# Fitting a minibinder to the helical face of a GGDEF domain-containing protein

A phenylalanine stood out on the target's surface, between a hydrophobic patch and a strip of basic side chains. The target was a GGDEF domain-containing protein from Betaproteobacteria, and the binder was an 81-residue, three-helix minibinder.

Target sequence: MNQSLEALMASMRRALRDEILPELQSEHARSQLAGVLDVLGKVERMVVWSPDVIREQLDLLEDCLSQAANLIAAAGHVAPEGLADAAPARRETQTALQTALAGAERRFALLTDWLFSPPTGFSAHLSDELHALQRTTLRNTLKAQRRLVSSADFSSMTAPGQSPGAKGDSE

Starting binder: DDDDDDDGLSFYEKLKFALSFAVEIAAERYGGSEDELDEVADEVTDAARQVRRENGNKASLKKLLSAAAEVVSRFRERKNS

Computed backbone of the complex, before any changes:
Amino acid sequence: MNQSLEALMASMRRALRDEILPELQSEHARSQLAGVLDVLGKVERMVVWSPDVIREQLDLLEDCLSQAANLIAAAGHVAPEGLADAAPARRETQTALQTALAGAERRFALLTDWLFSPPTGFSAHLSDELHALQRTTLRNTLKAQRRLVSSADFSSMTAPGQSPGAKGDSE
Amino acid sequence: DDDDDDDGLSFYEKLKFALSFAVEIAAERYGGSEDELDEVADEVTDAARQVRRENGNKASLKKLLSAAAEVVSRFRERKNS
């Protein structure tokens, strides 16, 4: 059975708690890790699958992938296999949106891996353009995600019994 | 400390987690402005490129988080200056 991304993130959070926390001797270091674990909990909740979150992420990634493919082709190069694959058919369901986003993220991961594994054979100018595009896209997907987590926190605050300041809750 | 099995994640996914970490700490704990957060994000991306150069396919999430922690430490020092 395939693990969900949520389960993988929870696993990583537990590994940090179980492997790193016991080795920290200073109160300052333990306080920093507690803050880190709190941030991880927020990031983990950001994978709550709101259609608005998925659509904005998808738009940013697909815009980048389209621009990258155009730049590579205009320079006379062959893109990595799979980078220019057609966008999947969209259905107006949560599952269809998640599938489209996973495909776009896989393609963006290919682009990222290719750019970060020199030499690419690109001119310095093309390399600079693609790196700037990748960096900007990654930063903007994060900004959008952070904005939408703030909205999700408001939604969570309307849920009964939810308290972000609850004592010692490290999850 | 380079466990590929536990990762199960692409390099992009690891980078995204490390970025989220660094930016959220800079914003929530150290009051970073939008411009400062953009700088932190760029610094983490640059550090991740170096981690990938040094480790290749063994660029684990732990190594990326360590690099991101160094970026945040430098940001904290700049805010305290």

That phenylalanine was F116. The binder's first helix lay against it and against target F108, L138 and L142, while the second presented aspartates to target R135, R139 and K143. The structures and all effects on binding described here came from computation, not experiment. Each variant was compared with its parent, the best design up to that point, and all replacements were in the binder.

## 1. Positions 19, 21, 41 and 61

L19→F, F21→L, A41→V and L61→M together made a far poorer predicted binder. In helix 1, F19 reached target L142 as well as L138, but the smaller L21 kept only target L40 and lost V36. V41 in helix 2 gave up the alanine's contact with target R139, while M61 in helix 3 still met target M12. Lost packing may have outweighed the gain.

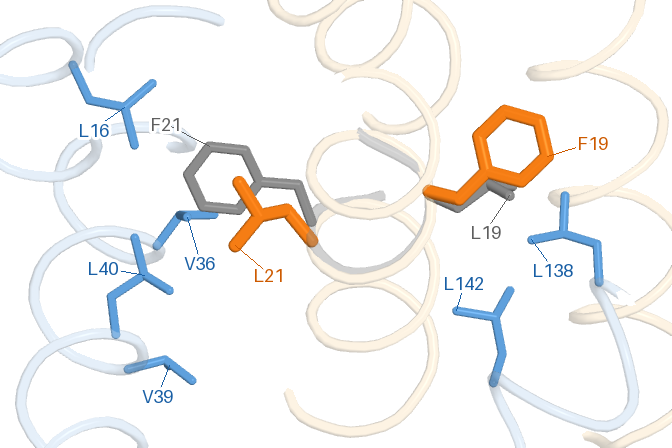
L19→F and F21→L with target V36, L40, L138 and L142, showing old side chains in gray, new ones in orange and target residues in blue. Here and below, any dashes link polar atoms that lie close in one sampled model; some don't hold up in repeat predictions, and the text doesn't count them.

## 2. Positions 9, 10, 52 and 65

The variant with L9→W, S10→A, R52→E and L65→E ranked far lower. R52 in helix 2 had formed a salt bridge with target D113 and a hydrogen bond to S117. Glutamate made neither and lay against target F116 in a shifted pose, plausibly disfavored by the acid nearby. In the N-terminal loop, W9 also lost the leucine's contact with target L8.

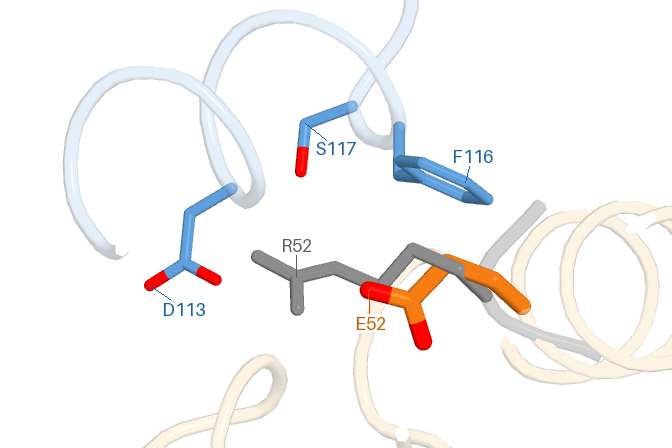
R52→E with target D113, F116 and S117.

## 3. Positions 12, 24 and 61

With Y12→S, E24→K and L61→A, predicted binding was greatly reduced. Y12 in helix 1 had spanned target E105, F108, A109 and L138, whereas serine reached only F108 and A109. K24 could not keep the salt bridge to target R146, and A61 merely grazed the target. Trimming two large side chains probably left the interface underfilled.

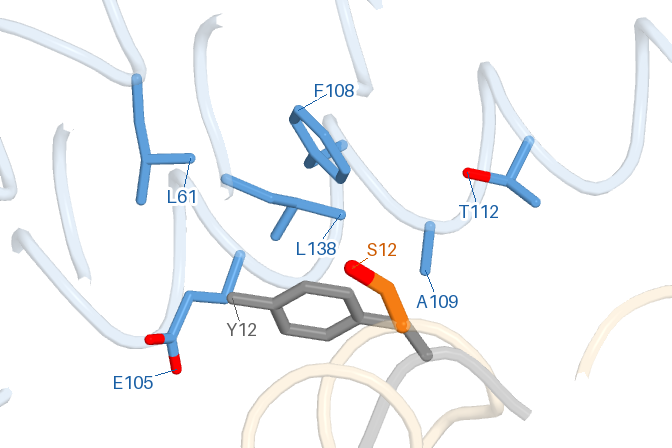
Y12→S with target E105, F108, A109 and L138.

## 4. Positions 11, 37, 42 and 46

F11→L, L37→M, D42→S and D46→E were predicted to impair binding. L11 in helix 1 kept target F116 and added T112, and position 37 stayed peripheral. The clearer losses were in helix 2, where S42 lost the salt bridge to target R139 and E46 the one to R135. Keeping the charge at 46 did not preserve the pairing as the binder moved.

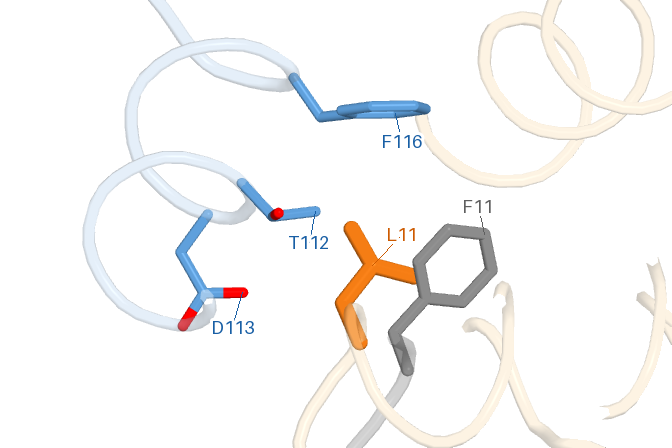
F11→L with target T112, D113 and F116.

## 5. Positions 15, 21 and 46

Combining L15→M, F21→W and D46→Q gave a poorer predicted binder. M15 in helix 1 added target F116 to its L138 contact, but W21 lost target V36 and L40, and neutral Q46 no longer engaged R135. The pose changed, and binder D38 parted from target K143. A larger ring at 21 had brought no extra packing.

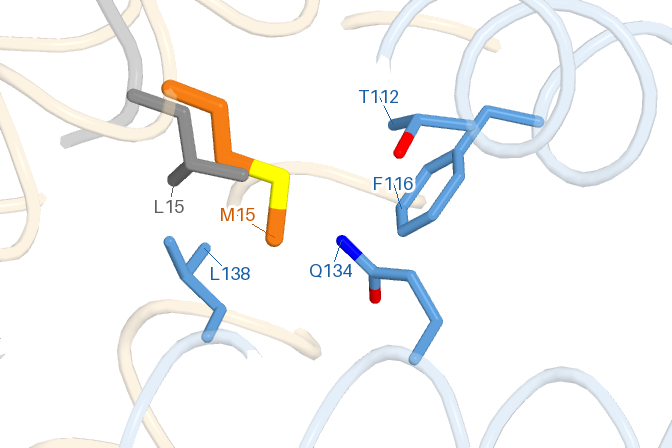
L15→M with target F116 and L138.

## 6. Positions 10, 38 and 52

S10→M, D38→Q and R52→D ranked far below the parent. The complex could not be modelled reliably, so the new contacts were unknown. In the parent, D38 had paired with target K143 and R52 with target D113. Neutralizing one charge and reversing the other may have removed the complementarity that positioned helix 2.

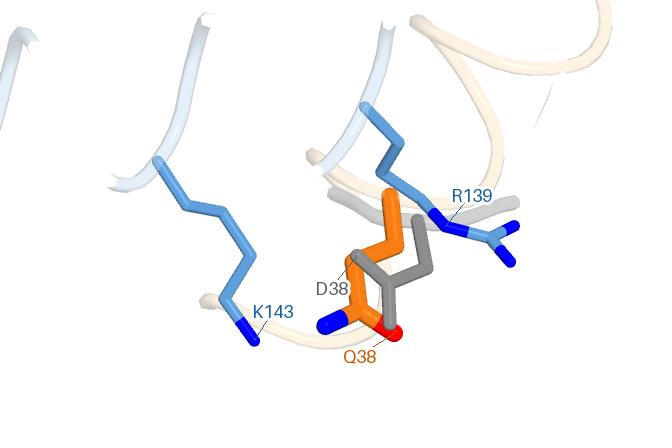
D38→Q with target R139 and K143.

## 7. Positions 11, 19 and 24

Predicted binding was reduced by F11→L, L19→F and E24→M, all in helix 1. L11 touched target T112 and F116, and F19 spread across L138, R139 and L142. M24 lost the salt bridge to target R146, although binder E34 took it over. As the binder moved, R52 separated from target D113, so the bulkier ring may have gained contact at a cost elsewhere.

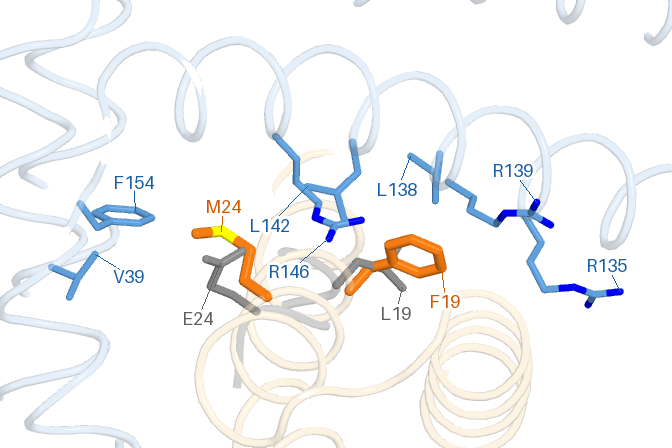
L19→F and E24→M with target L138, R139, L142 and R146.

## 8. Positions 11, 23 and 61

F11→H, V23→I and L61→W left predicted binding essentially unchanged, and the parent was kept. H11 lost target F116, I23 preserved the valine's contacts with target L142 and R146, and W61 reached target L8 as well as M12. Either these positions were tolerant, or the gain and loss cancelled.

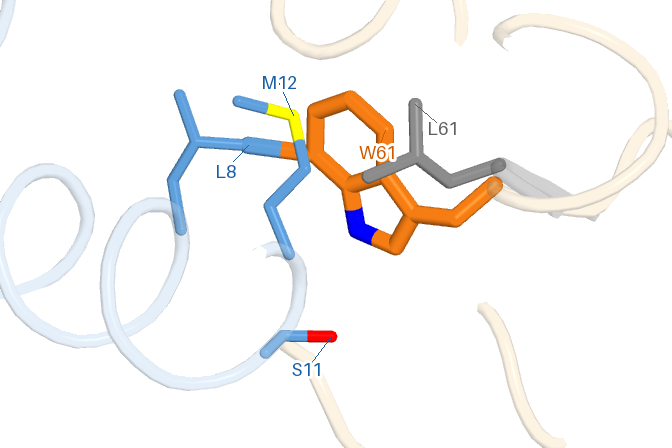
L61→W with target L8, S11 and M12.

## 9. Positions 16, 25 and 30

The helix 1 replacements K16→Y, I25→R and Y30→E were predicted to impair binding severely. K16 had paired with target E105. In the altered pose, tyrosine instead lay against target L142 and hydrogen-bonded to Q145. R25 lost the isoleucine's hydrophobic contact with target V36, and position 30 stayed out of contact. The new interactions apparently did not make up for the old.

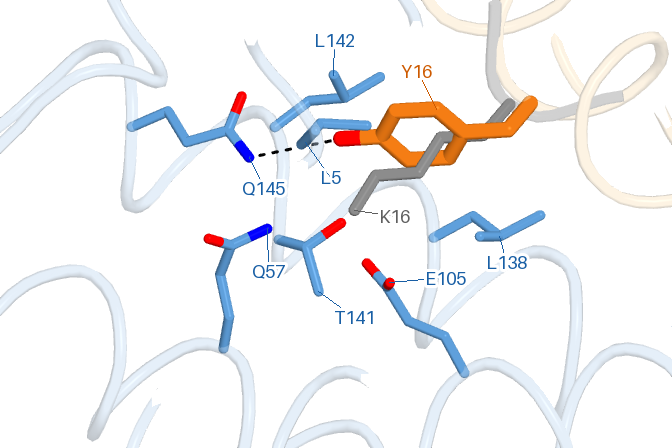
K16→Y with target E105, L142 and Q145.

## 10. Positions 15, 20 and 29

A much poorer predicted binder resulted from L15→F, S20→A and R29→T in helix 1. F15 added target F116, A20 settled against L142, and position 29 remained marginal. These local contacts did not explain the drop, though the binder shifted and its D42 lost the salt bridge to target R139.

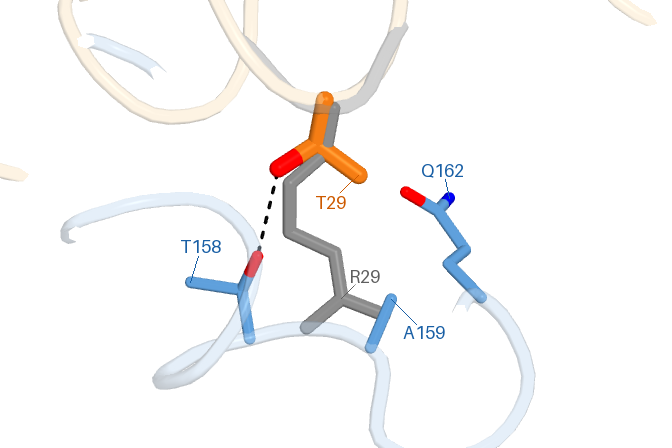
R29→T with target T158, A159 and Q162, the old binder laid onto the new pose.

## 11. Positions 16, 27 and 52

K16→A, A27→L and R52→L ranked far lower than the parent. A16 and L52 found nonpolar contacts with target L138 and F116, respectively, and L27 in helix 1 met R146. However, the salt bridges to target E105 and D113 were gone, as was binder D38's to K143. Hydrophobic contact seemed a poor substitute for these charge pairs.

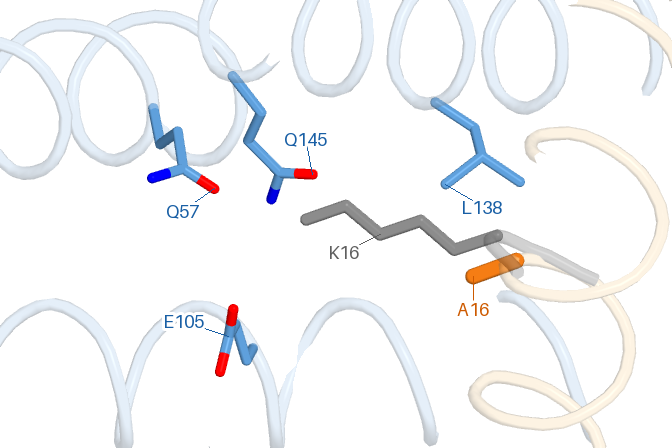
K16→A with target E105 and L138.

## 12. Positions 11, 19 and 24

With F11→Y, L19→T and E24→I, predicted binding was improved, and this variant became the parent. Y11 covered target T112 as well as F116, and the compact T19 touched both L138 and L142. I24 gave up target R146, which paired with binder E34 instead. The repositioning also relieved a like-charge approach between binder R49 and target R135. Similar changes had appeared in variant 7, but here R52 kept its salt bridge to target D113, which may have mattered.

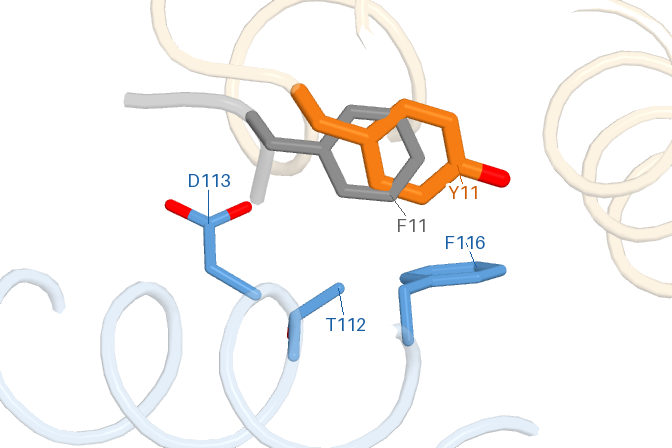
F11→Y with target T112, D113 and F116.

## 13. Positions 6, 8, 11 and 12

D6→E, G8→K, Y11→F and Y12→R produced a far poorer predicted binder. The two loop replacements made no lasting target contact. R12 looked well connected, with a salt bridge to target E105 and a hydrogen bond to T141, but it lost A109, and F11 came away from the target. The tyrosine ring at 12 may have seated helix 1 in a way arginine could not.

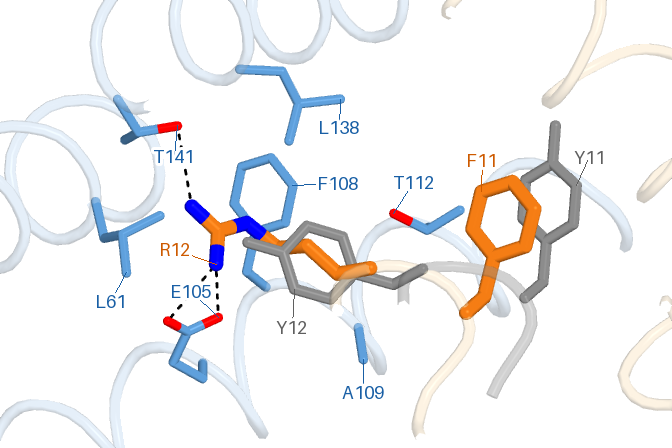
Y12→R and Y11→F with target E105, F108, A109, T112 and T141.

## 14. Positions 6, 11, 45 and 62

The variant carrying D6→M, Y11→F, T45→V and K62→R ranked about level with the parent and was not carried forward. F11 retained target T112 and F116, suggesting that the hydroxyl was dispensable here. V45 in helix 2 met target R135 as threonine had. R62 in helix 3 lost a salt bridge to target E23 with no evident net cost.

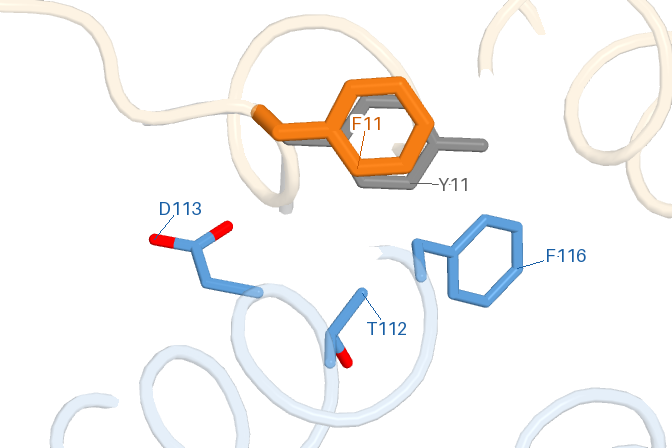
Y11→F with target T112, D113 and F116.

## 15. Positions 11, 41, 49 and 65

Predicted binding was sharply reduced with Y11→M, A41→V, R49→L and L65→Y. M11 lost target T112 and F116, and Y65 in helix 3 lost target L16 and I20. L49 in helix 2 moved from target F116 and H131 to R135 and L138, while V41 added L142. The interface had rearranged too widely to single out a cause.

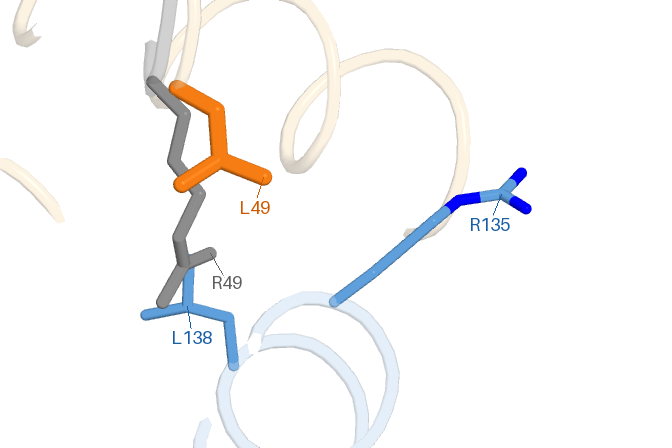
R49→L with target R135 and L138, the old binder laid onto the new pose.

## 16. Positions 7, 24, 28 and 57

D7→G, I24→E, E28→A and N57→G gave a better predicted binder, which became the new parent. The replaced residues explained little: G7 lost a salt bridge to target R14, the restored E24 only brushed R146, A28 made no contact, and G57 skimmed F116. The two loop glycines may have eased a change of pose, in which binder R52 gained a hydrogen bond to the backbone of target T112 and Y11 left F116.

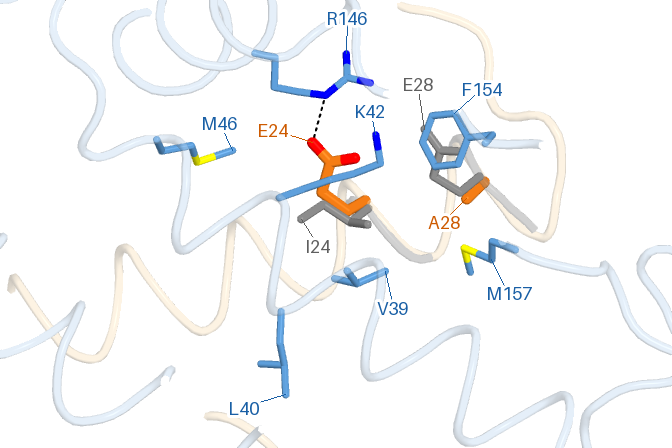
I24→E and E28→A with target V39, L40 and R146.

## 17. Positions 11, 29 and 61

Y11→F, R29→G and L61→I ranked lower, and the parent was retained. F11 still touched target T112, and I61 gained target M12. Elsewhere, binder D46 and R49 lost hydrogen bonds to target H131 and S127, respectively, and R49 again approached R135. G29 removed only a slight contact with target Q32, but glycine may also have loosened helix 1.

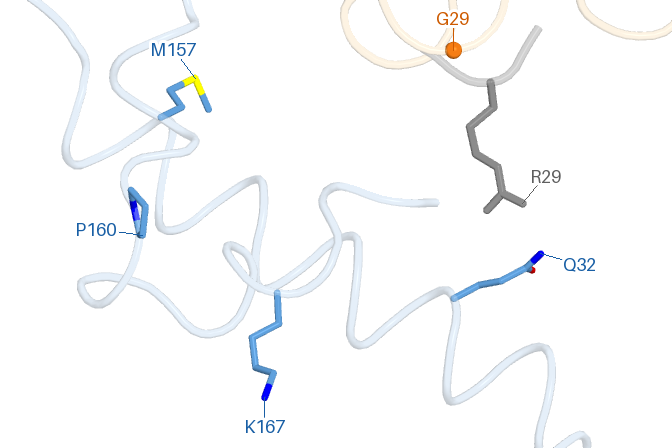
R29→G with target Q32, M157, P160 and K167.

## What this target wants from a binder

The best design was variant 16, which ranked far above the start and had a confidently predicted interface. It differed from the start by D7→G, F11→Y, L19→T, E28→A and N57→G.

Final binder: DDDDDDGGLSYYEKLKFATSFAVEIAAARYGGSEDELDEVADEVTDAARQVRRENGGKASLKKLLSAAAEVVSRFRERKNS

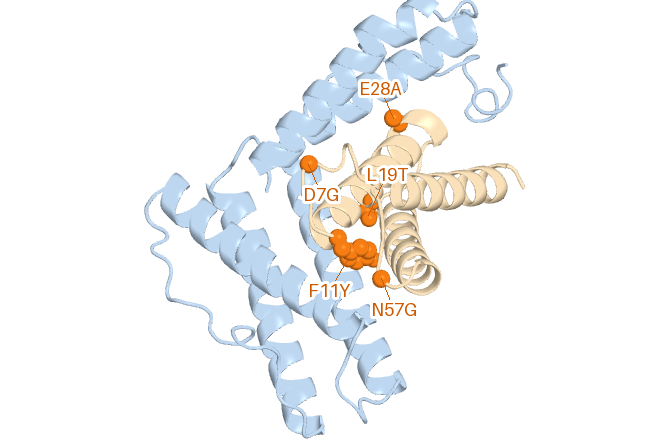
The whole final complex, with the target in pale blue, the binder in pale orange and side chains that differ from the start as orange spheres.

Every variant combined replacements, so preferences at single positions remained inferences. On helix 1, the predictions favored Y12 against target E105, F108 and A109, leucine at 15 against L138, and a positive K16 paired with E105. They also favored a compact residue at 19 beside target L142 and phenylalanine at 21 against V36. Tyrosine at 11 was retained, although phenylalanine and histidine each appeared in a variant that matched its parent.

On helix 2, the predictions favored complementary charges: E34 with target R146, D38 with K143, D42 with R139, D46 with R135, R49 with D128 and R52 with D113. Every variant that replaced R52, K16, Y12 or one of those three aspartates ranked lower, as did those with phenylalanine at 19 or valine at 41. The predictions thus argued against trading these charge pairs for hydrophobic contact, crowding the surface around target L138 and L142, or bringing a positive charge close to target R135.